# Design review: a minibinder for a bacterial peptidoglycan-binding protein

The starting design was a 65-residue helical minibinder that laid its first two helices against a bacterial peptidoglycan-binding protein. All structures and binding effects described here were computed, not measured.

Target sequence: MKKLATILTMSCICLFGSLQTHASTTHKVKTGETYYKIASTYGVSVHELMNSNGASSTLIYPGQSIKIPSTITSSEKDLVARLVEAEAKGESYAGKVAVATVILNRVDSSLFPNTITGVIYQNKQFTPVQNGKINESASADSKRAVSEALAYRGQGSGSLYFYNPDKTTNRWLRSKQVTVVIGNHVFAK

Starting binder sequence: MTKEERKMFDVDLKYALRKVRVSVKDEGDSPEDFMEFLVEFYDLSEEMQEEFLKAAREVVREVNQ

Computed backbone of the complex, before any changes:
């Protein structure tokens, strides 16, 4: 079987964690907005959004100023979106959100690297990294899917794996708890 | 194995062994089934498999003490 031509271009991925600028943005609440709508618009966790504002309830009012926490850089958001675009091309919008969710769950798990770059560039994990498709721009749908996954980060079933059961016969993986099935893919934890 | 391949494998090995420890200790998985999964998951070469399996069996033995 032909190996995928693999060129690992990890030679100069600079993680500027200590140099990252975490700008806080203030959002003036518009009529009809909720914490979930605002979180989804900015691509931030609802939990973190409410905590950053000292919220004791979900009530917000038009004209209210809401601090938007900066917990992920725009560069990191874009990287996840480009991975989702390449991995879930042709999948439903729900499938794109589910793939983004797995990436974020891995970052939040001690079983995986704890940075978005670390998870995505894990050796041979994602074909788009190996074949360079990771460098192509993401669609609006993929960007929106990432923002939605970020809004619900830390909520949900905690999927860490996804596979096509027609292509995977591994006994351990198939024994894991299924969280959702979307199209031809099983998501599991 | 190149220097770059070694660096990437060391990262993969760290997380693979952590997964083995959690799976055996906390989840009660069959060690051999899970090691087979990890070989596939990390797409380990034959050389990398030998090193991984040796280290993983050591972890299983440590957990079972």
């Amino acid at each position: 079987m032909k190996k995928l031509a693999t060129i690992l271009t990890m030679s100069c991925i600079c993680l500027f964690g200590s140099l990252q600028t975490h700008a806080s943005t203030t959002h003036k609440v518009k009529t009809g907005e909720t914490y979930y709508k605002i979180a989804s618009t900015y691509g931030v966790s609802v939990h973190e959004l409410m905590n950053s504002n000292g919220a004791s309830s979900t009530l917000i009012y038009p004209g209210q100023s809401i601090k938007i926490p900066s917990t992920i850089t725009s560069s990191e958001k874009d990287l996840v979106a480009r991975l989702v675009e390449a991995e879930a091309k042709g999948e439903s919008y729900a499938g794109k959100v589910a793939v983004a969710t797995v990436i974020l769950n891995r970052v939040d798990s001690s079983l995986f690297p704890n940075t978005i770059t670390g998870v995505i560039y894990q050796n041979k994990q994602f074909t788009p990294v190996q074949n360079g498709k990771i460098n192509e721009s993401a669609s609006a749908d993929s960007k929106r899917a990432v923002s939605e996954a970020l809004a619900y980060r830390g909520q949900g079933s905690g999927s860490l794996y996804f596979y096509n059961p027609d292509k995977t016969t591994n006994r351990w993986l198939r024994s894991k708890q299924v969280t959702v099935v979307i199209g031809n893919h099983v998501f599991a934890k | 194995m190149t220097k770059e391949e070694r660096k990437m494998f060391d990262v993969d090995l760290k997380y693979a062994l952590r997964k083995v420890r959690v799976s055996v200790k906390d989840e009660g998985d069959s060690p051999e089934d899970f090691m087979e999964f990890l070989v596939e998951f990390y797409d380990l070469s034959e050389e990398m498999q030998e090193e991984f399996l040796k280290a993983a069996r050591e972890v299983v033995r440590e957990v079972n003490q």

On binder helix 1, Tyr15, Arg18, Lys19 and Val22 met the target loop running from Ser110 to Pro113. On helix 2, Phe34, Phe37 and Phe41 covered a largely aromatic surface that included target Phe112, Tyr161 and Trp172. Acidic binder residues formed salt bridges with target Arg171 and Lys176. Each candidate was built from and compared with the reference, the best design at that point.

## Candidate 1

A first pass with p.Tyr15Phe, p.Lys19His, p.Phe34Lys and p.Glu40Phe was predicted to hurt binding badly. In the reference, binder Tyr15 and Lys19 lay against target Leu111 and Phe112, Phe34 met target Trp172, and Glu40 only grazed target Asn170. The candidate could not be placed reliably, and no single edit could be blamed.

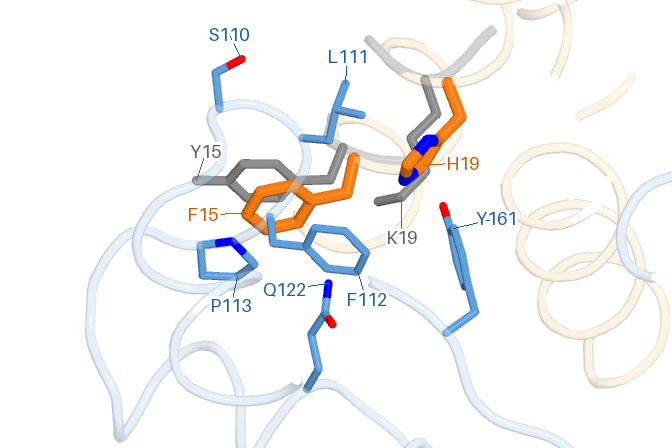
Binder p.Tyr15Phe and p.Lys19His are overlaid on the reference pose near target Leu111, Phe112 and Pro113, with old side chains gray, new ones orange and target residues blue. Each close-up shows one of several predicted models, with close polar atoms joined by dashes; only those that persist from model to model count as bonds in the text.

## Candidate 2

With p.Tyr15Leu, p.Val22Met, p.Phe34Leu and p.Phe41Thr, predicted affinity was lowered. Binder Val22 had touched target Leu111, while the three replaced rings had covered target residues including Phe112, Tyr161 and Trp172. Losing so much aromatic surface may have mattered, but no dependable complex emerged to show it.

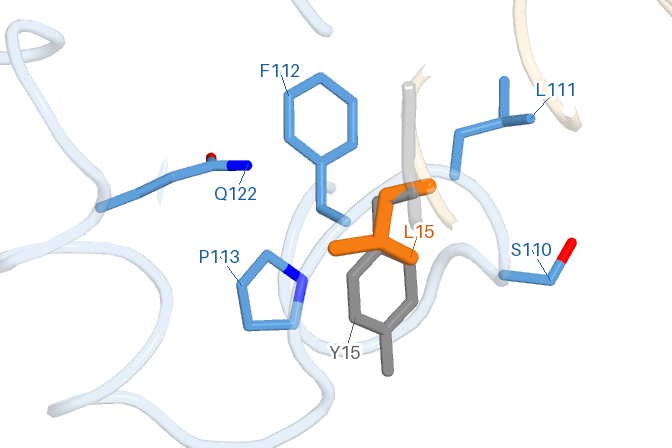
Binder p.Tyr15Leu is shown near target Leu111, Phe112 and Pro113.

## Candidate 3

For p.Phe34Trp, the computed effect on binding was strongly unfavorable. The helix 2 phenylalanine had rested on target Trp172, and with tryptophan there the binder's placement became uncertain. The larger indole ring may not have fitted.

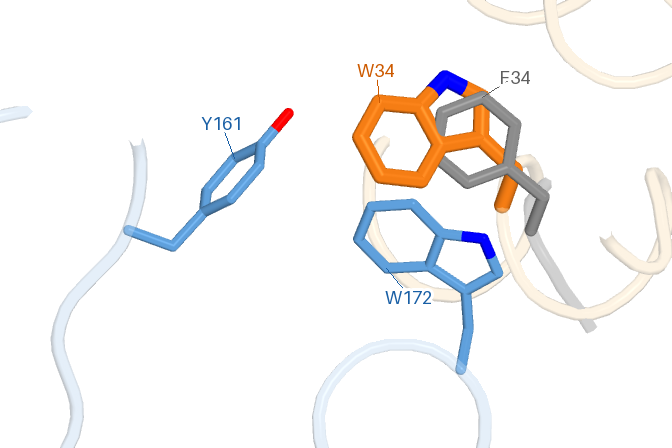
Binder p.Phe34Trp is overlaid on the reference pose near target Tyr161 and Trp172.

## Candidate 4

Under p.Lys19Tyr, modelled binding was far worse. On helix 1, Lys19 had hydrogen-bonded to the backbone of target Leu111 and lain along Leu111 and Phe112. A rigid phenol probably could not imitate that flexible amine, although no trustworthy pose showed what it did instead.

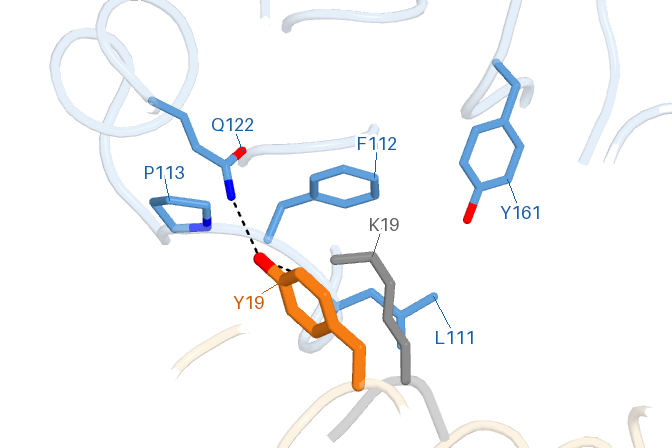
Binder p.Lys19Tyr is shown near target Leu111, Phe112 and Tyr161.

## Candidate 5

The edit p.Tyr15Lys seemed, in the prediction, to hurt binding severely. The helix 1 tyrosine had covered target Leu111, Phe112 and Pro113, and the candidate found no convincing position. A charged, flexible chain was presumably a poor partner for that nonpolar patch.

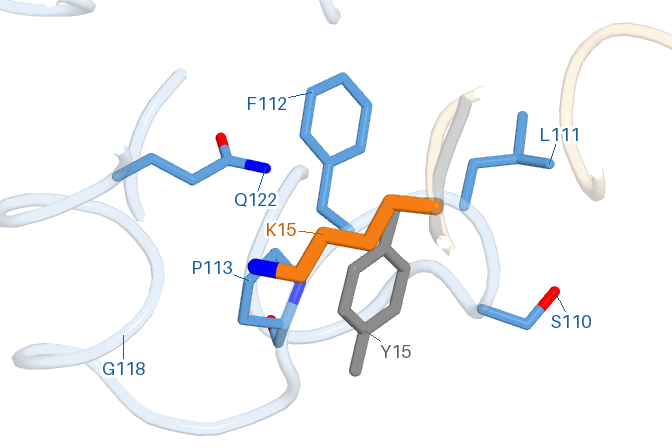
Binder p.Tyr15Lys is overlaid on the reference pose near target Leu111, Phe112 and Pro113.

## Candidate 6

Next came p.Lys19Phe. Relative to the reference, predicted affinity was lowered, though less than with tyrosine. Phenylalanine could not donate lysine's hydrogen bond to the backbone of target Leu111, a possible cost in this background. Its own contacts remained uncertain.

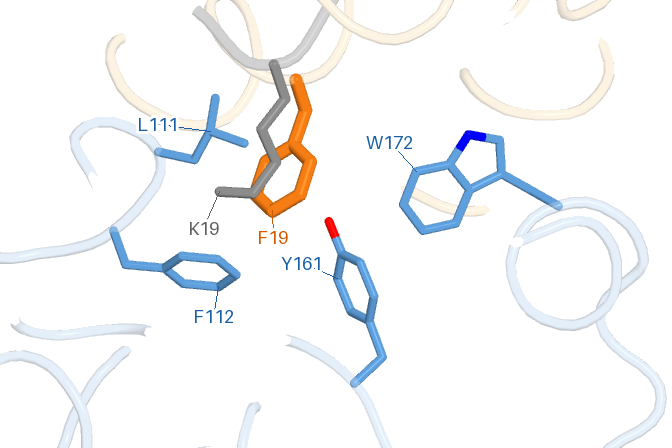
Binder p.Lys19Phe is shown near target Leu111, Tyr161 and Trp172.

## Candidate 7

The predicted effect of p.Phe34Tyr on binding was strongly unfavorable. Adding just a hydroxyl to the ring beside target Trp172 left the binder without a reliable placement. Together with the tryptophan result, this suggested little room for anything larger than phenylalanine.

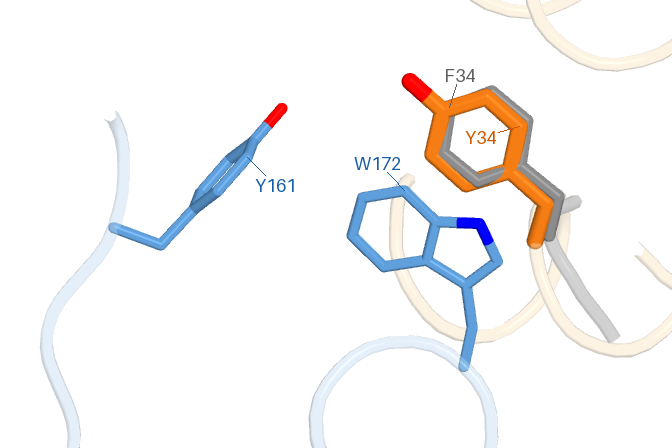
Binder p.Phe34Tyr is shown near target Tyr161 and Trp172.

## Candidate 8

Under p.Asp12Arg, p.Arg18Glu, p.Lys19Glu and p.Phe37Ile, computed binding was far worse. Binder Asp12 had only brushed the target, but Arg18 and Lys19 had hydrogen-bonded to its loop backbone, and Phe37 had nestled among target Tyr161, Asn170, Trp172 and Leu173. Losing either the donors or the ring could have been responsible; the complex was too uncertain to tell.

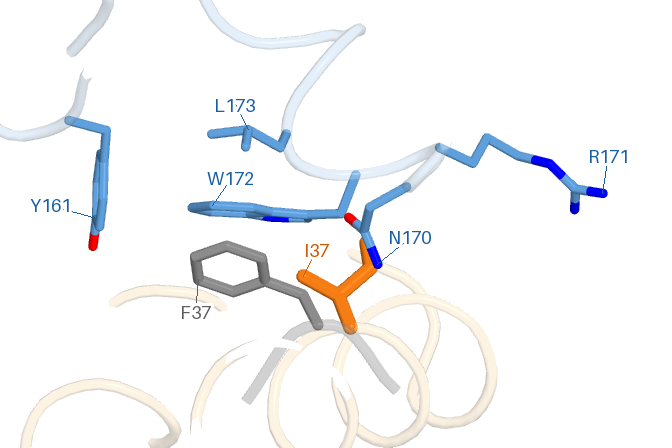
Binder p.Phe37Ile is overlaid on the reference pose near target Tyr161, Trp172 and Leu173.

## Candidate 9

Together, p.Tyr15Asp, p.Arg18Gln, p.Lys19Phe and p.Asp43Tyr were predicted to hurt binding greatly. The first three altered residues holding the target's Ser110 to Pro113 loop, while binder Asp43, in a loop of its own, had touched target Lys124. No credible pose resulted. A carboxylate facing the nonpolar patch was one plausible cause.

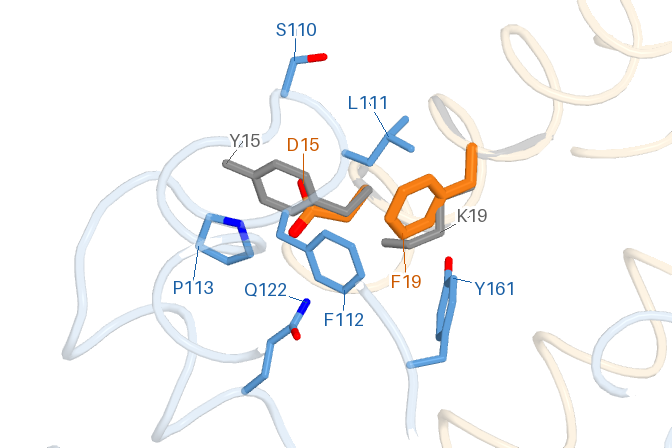
Binder p.Lys19Phe and p.Tyr15Asp are overlaid on the reference pose near target Leu111 and Phe112.

## Candidate 10

With p.Met8Tyr, predicted affinity was neither clearly raised nor lowered. The helix 1 methionine had leaned on target Asn123, whereas tyrosine made no lasting contact, suggesting that this interaction contributed little. The starting design remained the reference.

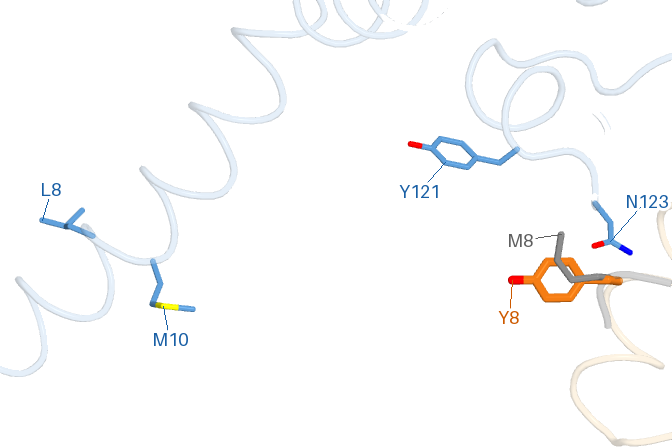
Binder p.Met8Tyr is shown near target Tyr121 and Asn123.

## Candidate 11

For p.Asp33Leu, the computed effect on binding was favorable. On helix 2, leucine gave up aspartate's salt bridge to target Arg171 but still lay against that residue and also reached Trp172. Binder Glu40 gained a hydrogen bond to target Asn170. Nonpolar contact apparently suited this spot better than charge pairing, and the edit was carried forward.

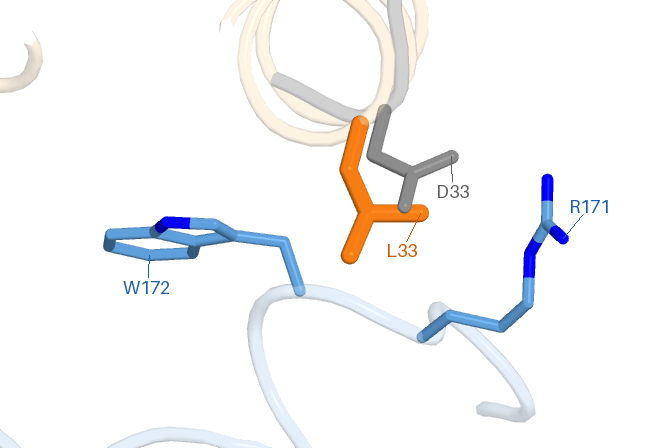
Binder p.Asp33Leu is shown near target Arg171 and Trp172.

## Candidate 12

Under p.Arg18Glu, p.Leu33Met, p.Phe37Tyr and p.Glu40Asp, modelled binding was far worse. Binder Arg18 and Glu40 had hydrogen-bonded to target Ser110 and Asn170, respectively, while Leu33 and Phe37 had both met target Trp172. No dependable structure showed which disturbance mattered, and the edits were dropped.

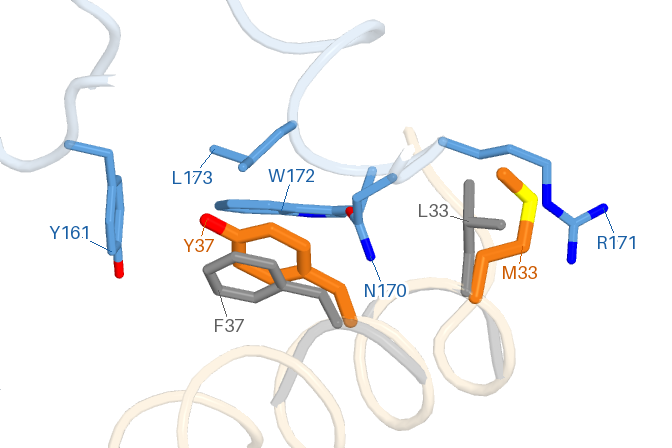
Binder p.Phe37Tyr and p.Leu33Met are overlaid on the reference pose near target Tyr161, Arg171 and Trp172.

## Candidate 13

The set p.Tyr15Ala, p.Glu27Asp, p.Phe34Tyr and p.Phe41Ile was predicted to hurt binding sharply. It removed two rings from target Phe112 and shortened an acid paired with target Lys176, and the pose was unresolved. Tyrosine at binder position 34 had been damaging alone and might have been enough.

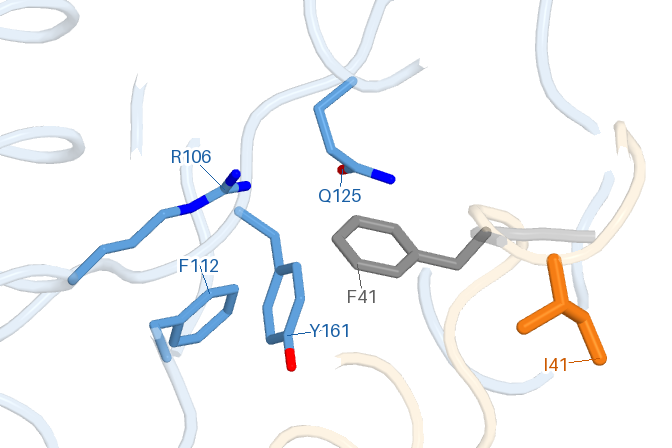
Binder p.Phe41Ile is overlaid on the reference pose near target Phe112, Gln125 and Tyr161.

## Candidate 14

Next came p.Ser23His. Relative to the reference, predicted affinity was raised. The small helix 1 serine had made no consistent target contact, whereas histidine reached target Trp172. Its ring probably helped bury the indole, and this candidate became the reference.

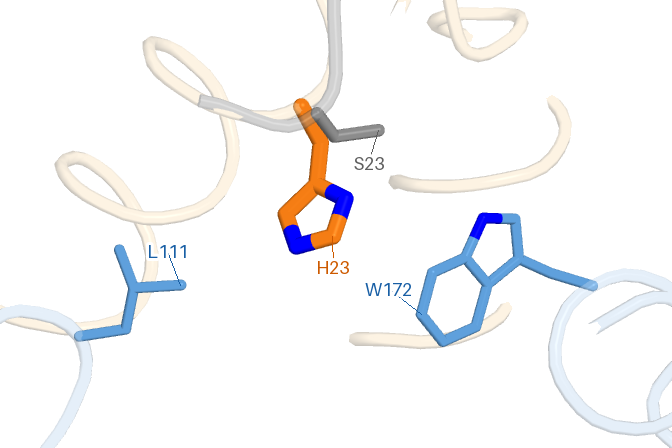
Binder p.Ser23His is shown near target Leu111 and Trp172.

## Candidate 15

The modelled effect of p.Leu53Phe on binding was strongly unfavorable. Neither side chain at this helix 3 position engaged the target steadily, yet binder Asp29 lost its hydrogen bond and packing with target Trp172, and binder Glu40 its packing with target Asn170. The bulkier ring may have shifted the helical bundle from behind.

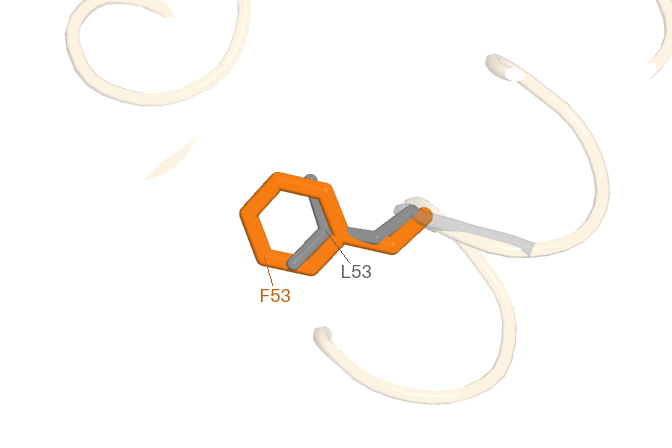
Binder p.Leu53Phe is shown with no target residue close enough to draw.

## Candidate 16

Under p.Phe37Tyr, predicted binding was worse. The helix 2 ring still met target Tyr161, Asn170, Trp172 and Leu173, and binder His23 gained hydrogen bonds to target Tyr161 and Lys176. However, binder Phe41 came away from target Phe112 and Tyr161. That lost aromatic packing seemingly outweighed the gains.

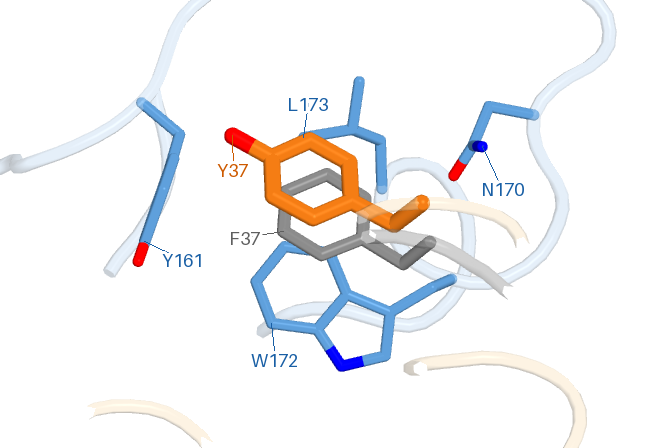
Binder p.Phe37Tyr is shown near target Tyr161, Asn170, Trp172 and Leu173.

## Candidate 17

Together, p.Asp12Asn, p.Ala16Met, p.Lys19Phe and p.Phe34Thr were predicted to help binding, and all were carried forward. Binder Asn12 turned a glancing contact into a hydrogen bond to the backbone of target Gln122. Binder Met16, like alanine before it, had no stable target partner. Binder Phe19 gave up lysine's backbone bond and contact with target Phe112, instead spanning target Leu111, Tyr161 and Trp172. Binder Thr34 replaced ring packing with a hydrogen bond to target Trp172.

Elsewhere, binder Asp29 and Glu40 lost some packing, and Phe41 lost its backbone hydrogen bond to target Gln125. Since Phe19 had been unfavorable alone, the smaller Thr34 may have made room for it, but the background had also changed and no edit could be credited separately.

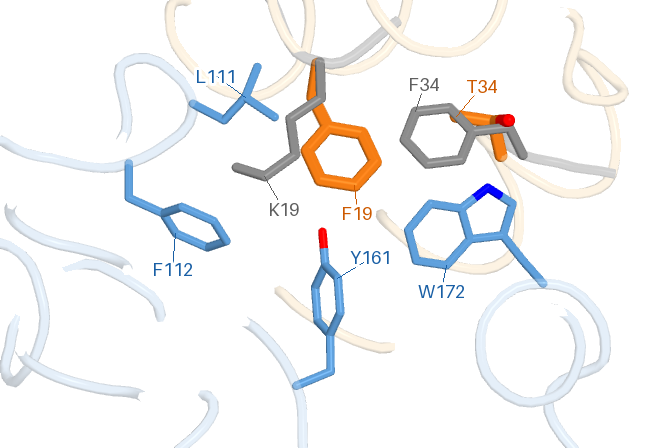
Binder p.Lys19Phe and p.Phe34Thr are shown near target Leu111, Tyr161 and Trp172.

## Candidate 18

With p.Met8His, p.Tyr15Leu, p.His23Trp and p.Phe41Gln, predicted affinity fell far below the reference. Binder Met8 had been marginal, but Tyr15 had covered target Phe112 and Pro113, His23 had met target Trp172, and Phe41 had lain against target Arg106, Phe112, Asn123 and Gln125. Lost rings or crowding at position 23 could have explained the result, though no reliable pose distinguished them.

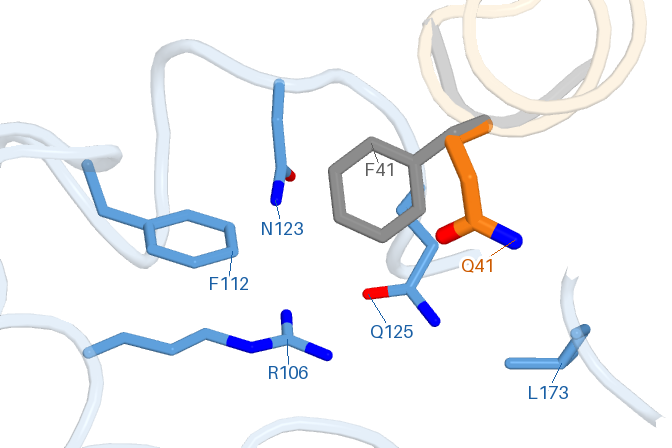
Binder p.Phe41Gln is overlaid on the reference pose near target Arg106, Phe112 and Gln125.

## The resulting design and its lessons

Candidate 17 was the best overall, with far better predicted binding than the start. It carried p.Asp12Asn, p.Ala16Met, p.Lys19Phe, p.Ser23His, p.Asp33Leu and p.Phe34Thr.

Final binder sequence: MTKEERKMFDVNLKYMLRFVRVHVKDEGDSPELTMEFLVEFYDLSEEMQEEFLKAAREVVREVNQ

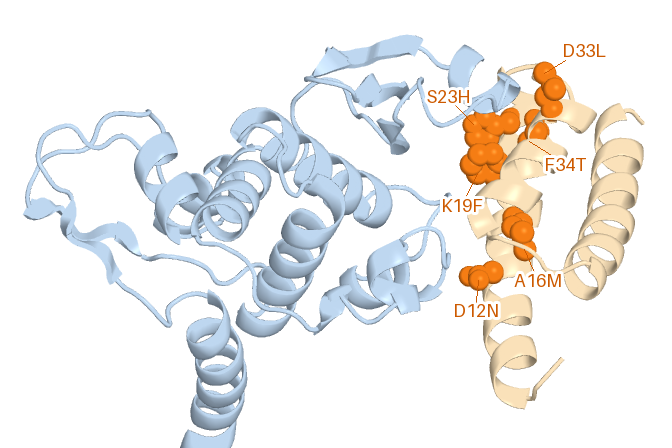
The whole final complex is shown with the target pale blue, the binder pale orange and side chains that differ from the start as orange spheres.

The predictions favored surrounding target Trp172 with binder side chains: histidine at 23, nonpolar leucine at 33 and phenylalanine at 37, with Asp29 hydrogen-bonding to it and pairing with target Lys176. Binder Phe19 and the small, polar Thr34 were favored only within a set that included Asn12 and Met16. Along the target's Ser110 to Pro113 loop, the best design kept aromatic Tyr15 and Phe41 and the hydrogen-bond donor Arg18, although only Tyr15 was tested alone.

The predictions disfavored charge at binder position 15, rings larger than phenylalanine at 34, a hydroxyl on the ring at 37, an aromatic residue introduced alone at 19, and added bulk at 53, away from the interface. Every candidate that replaced several interface aromatics at once was also predicted to bind worse.